Sequence variants of a minibinder against ribosomal protein eL30

The target was large ribosomal subunit protein eL30.

Target sequence: MVAAKKQKKTIESINSRLALVMKSGKYCLGYKQTLKTLRQGKAKLVIIAKNAPPLRKSEIEYYALLAKTGVHHYSGNNIELGTACGKYYRVCTLAITDPGDSDIITTLPESQV

Starting minibinder sequence: QSARELKRELRRAVLEYNDDDDNAEAIRYLDRAVERIDRYIREGDLRGAERVLREAIRYLRNQ

All structures and outcomes described here were predicted by computation, and none was tested in the laboratory.

1. The first candidate, L15->K, was a poorer predicted binder than the starting design, which remained the parent sequence. L15, in the binder's first helix, had rested against target I79 and R90 and formed a backbone hydrogen bond to R90. The lysine variant could not be placed reliably on the target. Lysine offers the same backbone groups as leucine, so the likely fault lay in bringing a positive side chain next to a hydrophobic isoleucine and a like-charged arginine.

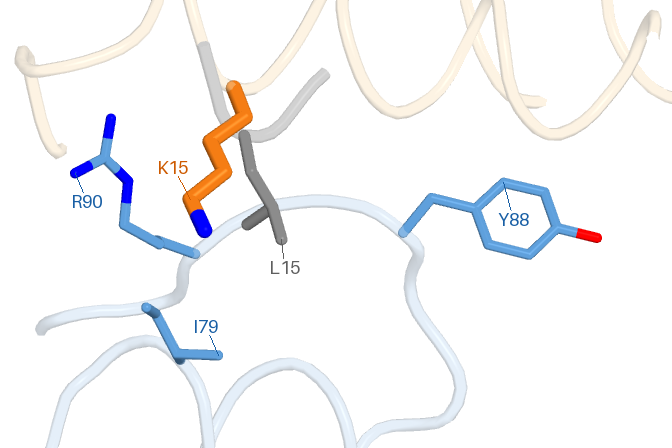
L15->K near target I79, Y88 and R90, with the old side chain in gray, the new one in orange and target residues in blue. Dashes in these pictures mark polar contacts in a single prediction; the description keeps to bonds found in a majority of the models.

2. With D20->Y, computed binding went down. In the parent sequence, this aspartate in the loop between the binder's helices formed a salt bridge with target R56. No dependable bound structure emerged for the candidate. A neutral tyrosine cannot supply the charge pairing, and its bulk may also have suited the loop poorly.

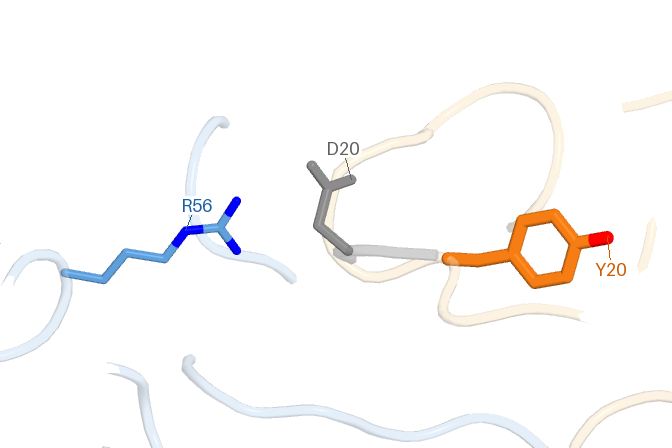
D20->Y, overlaid on the parent's pose, with target R56.

3. The double mutation R11->G/D22->A reduced predicted binding. Binder R11, in the first helix, had lain against target Y88. Binder D22, in the loop, had contacted target Y31 and K32, hydrogen-bonded to the K32 backbone and paired with the charge of R56. The candidate's binding mode was uncertain. Both mutations removed contacting atoms, and glycine also tends to destabilize helices, so the loss could not be assigned to either alone.

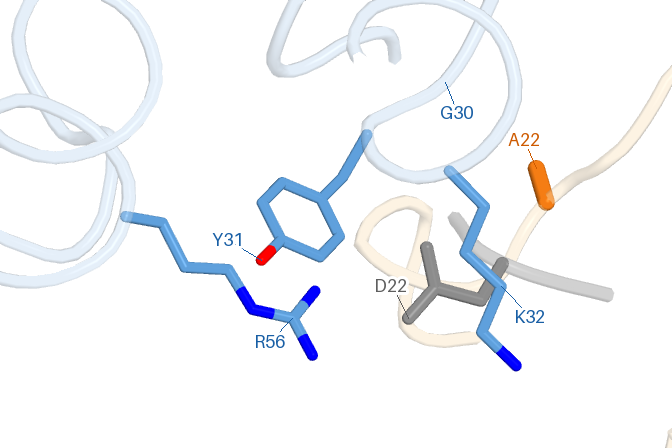
D22->A with target G30, Y31, K32 and R56.

4. R11->M was predicted to be harmful. Methionine is long and flexible and might in principle have replaced the arginine's contact with the ring of target Y88, yet the modelling found no convincing complex. This suggested that a long side chain was not enough at binder position 11, and that arginine's charged guanidinium group mattered.

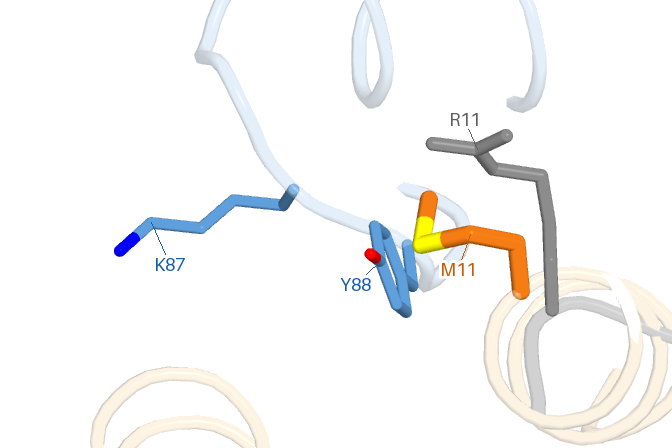
R11->M, superimposed on the parent's pose, beside target K87 and Y88.

5. Computed binding fell for the candidate carrying R11->Y/V14->G. Both positions lay in the binder's first helix, where R11 had touched target Y88 and V14 had touched both Y88 and Y89. The new contacts could not be established with confidence. Glycine plausibly took away hydrophobic cover from the two tyrosines and loosened the helix, but its effect was confounded with that of the mutation at position 11.

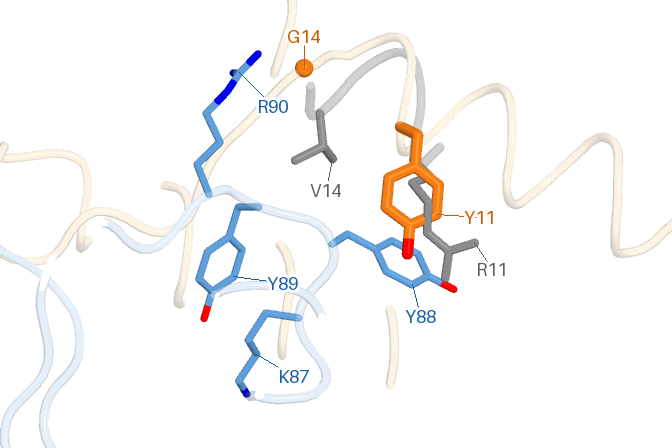
R11->Y/V14->G, overlaid on the parent's pose, with target K87, Y88, Y89 and R90.

6. R11->I gave a poorer predicted binder, with no well-defined position on the target. Isoleucine is hydrophobic, but it is shorter than arginine and branches close to the backbone. It may have been unable to lie along target Y88 as the arginine had, and like methionine it offered no charged tip.

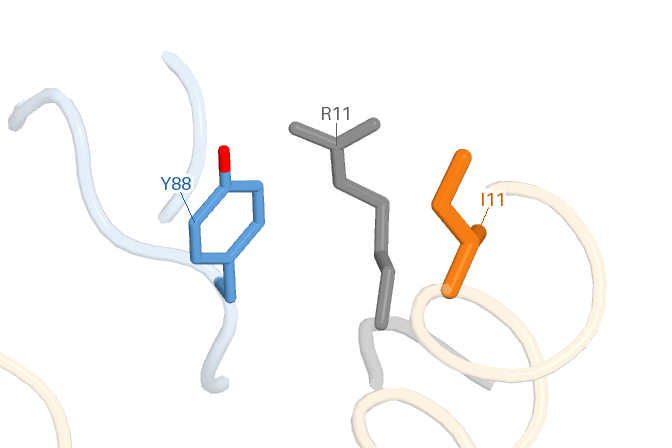
R11->I next to target Y88.

7. Predicted binding was also reduced by R11->Y on its own. An aromatic ring might have stacked against target Y88 in place of the arginine, but no trustworthy complex supported that arrangement. The tyrosine was thus unfavorable even with binder V14 intact, so the result of candidate 5 could not be blamed simply on the glycine.

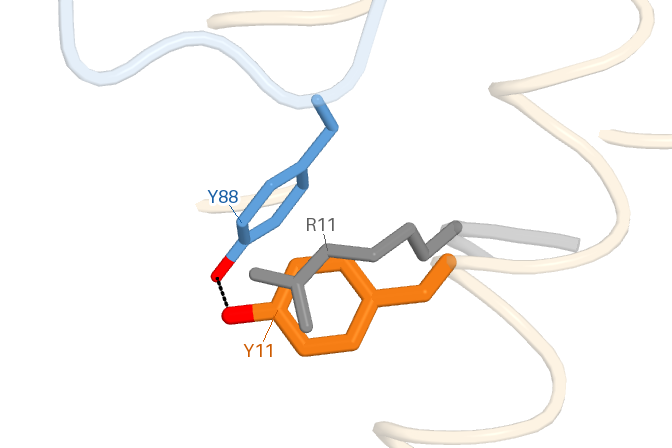
R11->Y next to target Y88.

8. The pair V14->R/L15->Q was predicted to be harmful, and the starting design stayed the parent sequence. Binder V14 and L15 had formed a hydrophobic patch, the first meeting target Y88 and Y89 and the second target I79 and R90. How the candidate would sit on the target was unresolved. Making this patch charged and polar probably spoiled its fit, although the separate cost of each mutation was unknown.

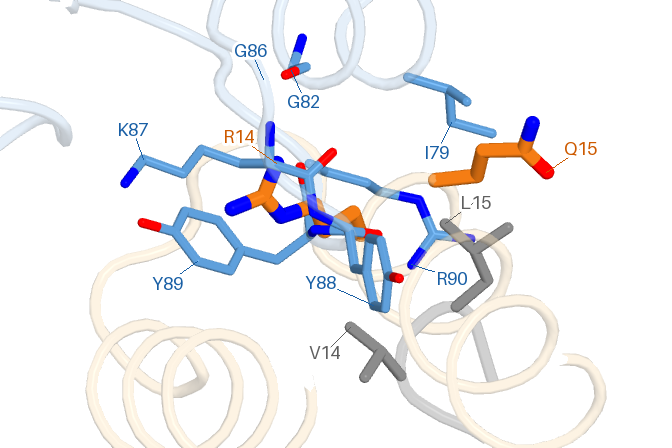
V14->R/L15->Q, laid onto the parent's pose, among target residues including I79, Y88, Y89 and R90.

9. With L30->V, computed binding went up, and this candidate became the parent sequence. Position 30, in the binder's second helix, lay against target Y89 both as leucine and as the smaller valine. The new contact appeared elsewhere, as a hydrogen bond from binder R11 to target T83. One interpretation was that the shorter side chain let the helices settle differently around the target's tyrosines, bringing the arginine within reach of the threonine.

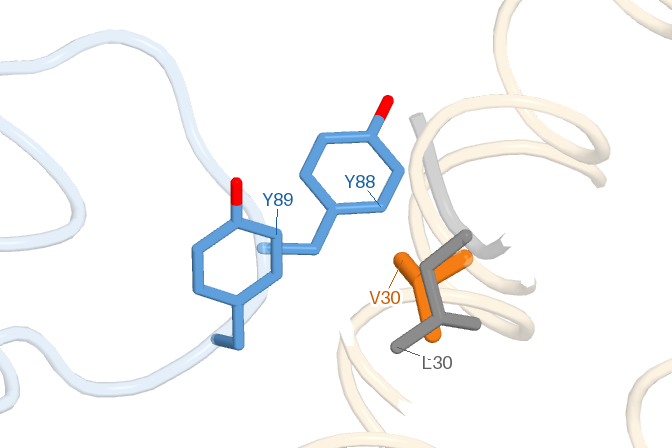
L30->V with target Y88 and Y89.

10. R11->N, made in the new parent sequence, reduced predicted binding sharply. The arginine had both leaned on target Y88 and hydrogen-bonded to target T83, whereas the asparagine variant yielded no reliable bound arrangement. Asparagine can form hydrogen bonds, but it is uncharged and was probably too short to serve both partners.

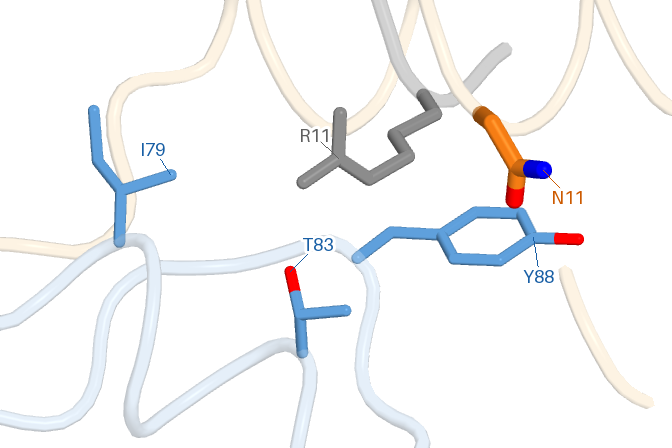
R11->N, superimposed on the parent's pose, with target I79, T83 and Y88.

11. R11->M, now in the presence of binder V30, produced a far poorer predicted binder whose placement was again uncertain. Methionine has much of arginine's reach but cannot donate a hydrogen bond to target T83. The penalty was larger than for the same mutation in candidate 4, consistent with R11 having taken on that bond in addition to its contact with target Y88.

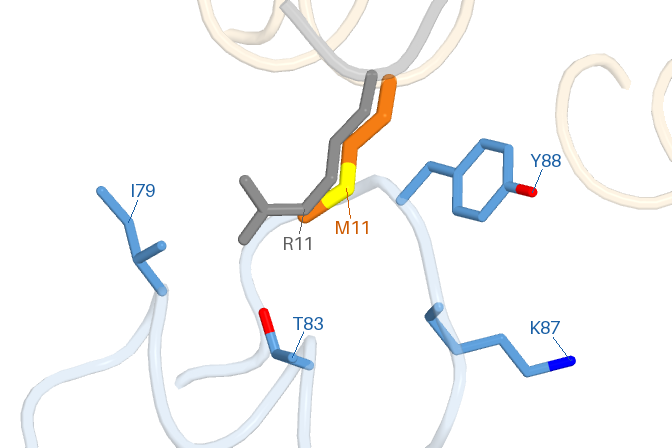
R11->M with target I79, T83, K87 and Y88.

12. The conservative mutation L10->V lowered computed binding. This residue of the binder's first helix contacted target Y88 before and after the change, so the contacts did not explain the result. Valine may have covered the ring less fully, or its weaker preference for helices may have been costly here.

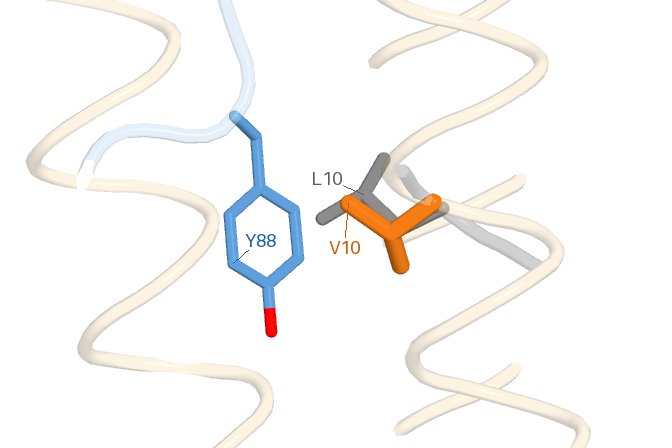
L10->V beside target Y88.

13. D21->F was predicted to be harmful. In the binder's loop, D21 had formed a salt bridge with target R56, nestled against V91 and C92, and hydrogen-bonded to the C92 backbone. Phenylalanine kept none of these contacts and only grazed target R90. The site appeared to suit a small carboxylate, which could engage both a positive side chain and the target's backbone, better than a large nonpolar ring.

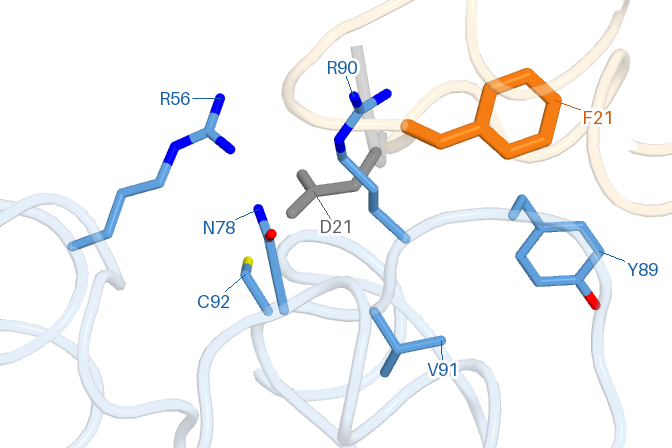
D21->F with target R56, N78, Y89, R90, V91 and C92.

14. Predicted binding was reduced by D19->E/V30->L, and the parent sequence kept D19 and V30. Binder loop position 19 only brushed target R90 with either acidic side chain. The restored leucine at position 30 made no persistent target contact, whereas valine had rested on Y89, and the salt bridge to target R56 moved from binder D21 to D20. Candidate 9 pointed to the leucine as a likely cause, though a contribution from the glutamate could not be excluded.

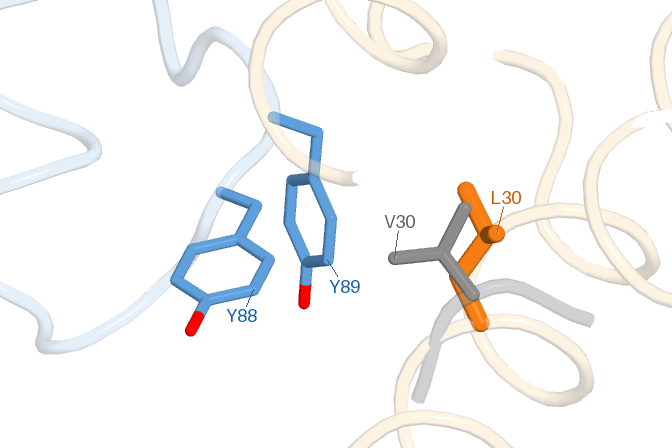
V30->L with target Y88 and Y89.

15. The candidate with D19->H/I27->A was a much better predicted binder, and both mutations passed into the parent sequence. The contacts did not account for so large a gain. Binder H19 was as marginal against target R90 as the aspartate had been, A27 in the second helix still met target Y89, and binder D21 even lost its hydrogen bond to the backbone of target C92. Removing one charge from a run of aspartates may have eased repulsion within the loop, and alanine may have favored the helix, but neither mutation was examined alone.

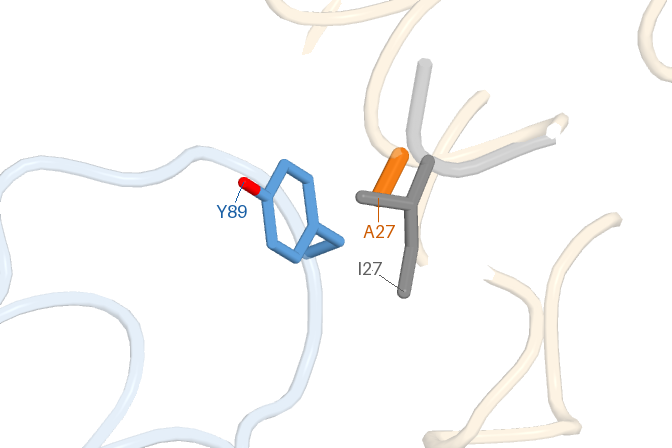
I27->A beside target Y89.

16. N18->L was predicted to be helpful and was carried forward. This binder loop residue hydrogen-bonded to target R90 through its backbone, an interaction that survived the change of side chain. With no new contact to explain the gain, an effect on the loop's shape or on local hydrophobic packing remained a conjecture.

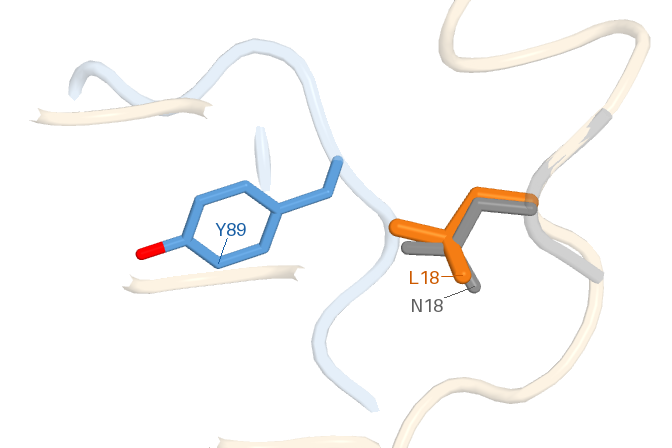
N18->L with target Y89.

17. A27->M left predicted binding essentially unchanged, and the parent sequence retained alanine. Methionine preserved the contact with target Y89 and also reached target L29, but the extra contact brought no clear benefit. Binder position 27 evidently had room for a longer, unbranched side chain, which cautioned against explaining candidate 15 by the small size of alanine alone.

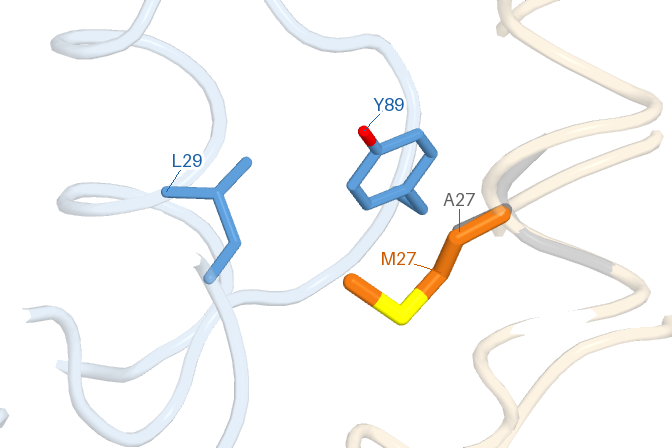
A27->M with target L29 and Y89.

The best design overall was candidate 16, which carried N18->L/D19->H/I27->A/L30->V. It was a far better predicted binder than the starting design, and its interface was modelled with confidence.

Final sequence: QSARELKRELRRAVLEYLHDDDNAEAARYVDRAVERIDRYIREGDLRGAERVLREAIRYLRNQ

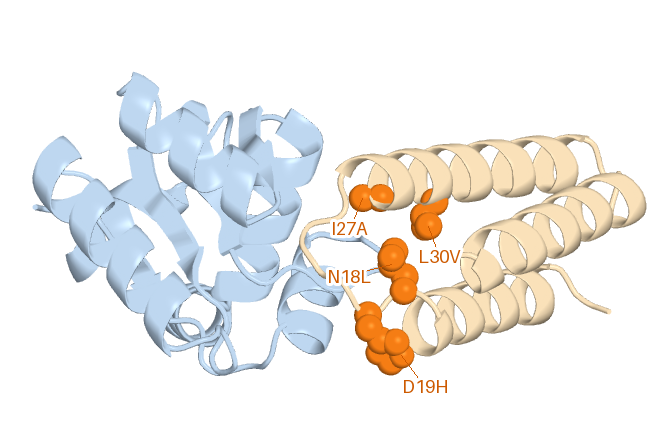
The whole final complex, with the target in pale blue, the binder in pale orange and the side chains that differ from the start as orange spheres.

Taken together, the predictions favored a binder whose two helices enclosed target Y88 and Y89 with mostly hydrophobic side chains. Binder L10, R11, V14 and V34 met Y88, while V14, A27, V30 and D31 met Y89, and L15 extended this surface to target I79 and R90. The preferred size depended on position: leucine over valine at 10, valine over leucine at 30, and either alanine or methionine at 27. At position 11, arginine outperformed every replacement tried, probably because it combined length with a charged tip able to hydrogen-bond to target T83.

Around this core, the predictions favored aspartates facing the target's basic side chains and exposed backbone. In the final model, binder D21 paired with target R56 and hydrogen-bonded to N78, and binder D22 bonded to the backbone of target Y31 and K32. Binder D31 formed a salt bridge with target K87 and a hydrogen bond to Y89, although it, like V34, was never varied. Elsewhere in the binder's loop, leucine was preferred at 18, and histidine at 19 was favored in combination with A27. The changes to avoid, on these predictions, were replacing R11, putting aromatic residues in place of D20 or D21, and introducing lysine at 15. Glycine or arginine at 14, glutamine at 15 and alanine at 22 were also suspect, though each was seen only alongside a second mutation.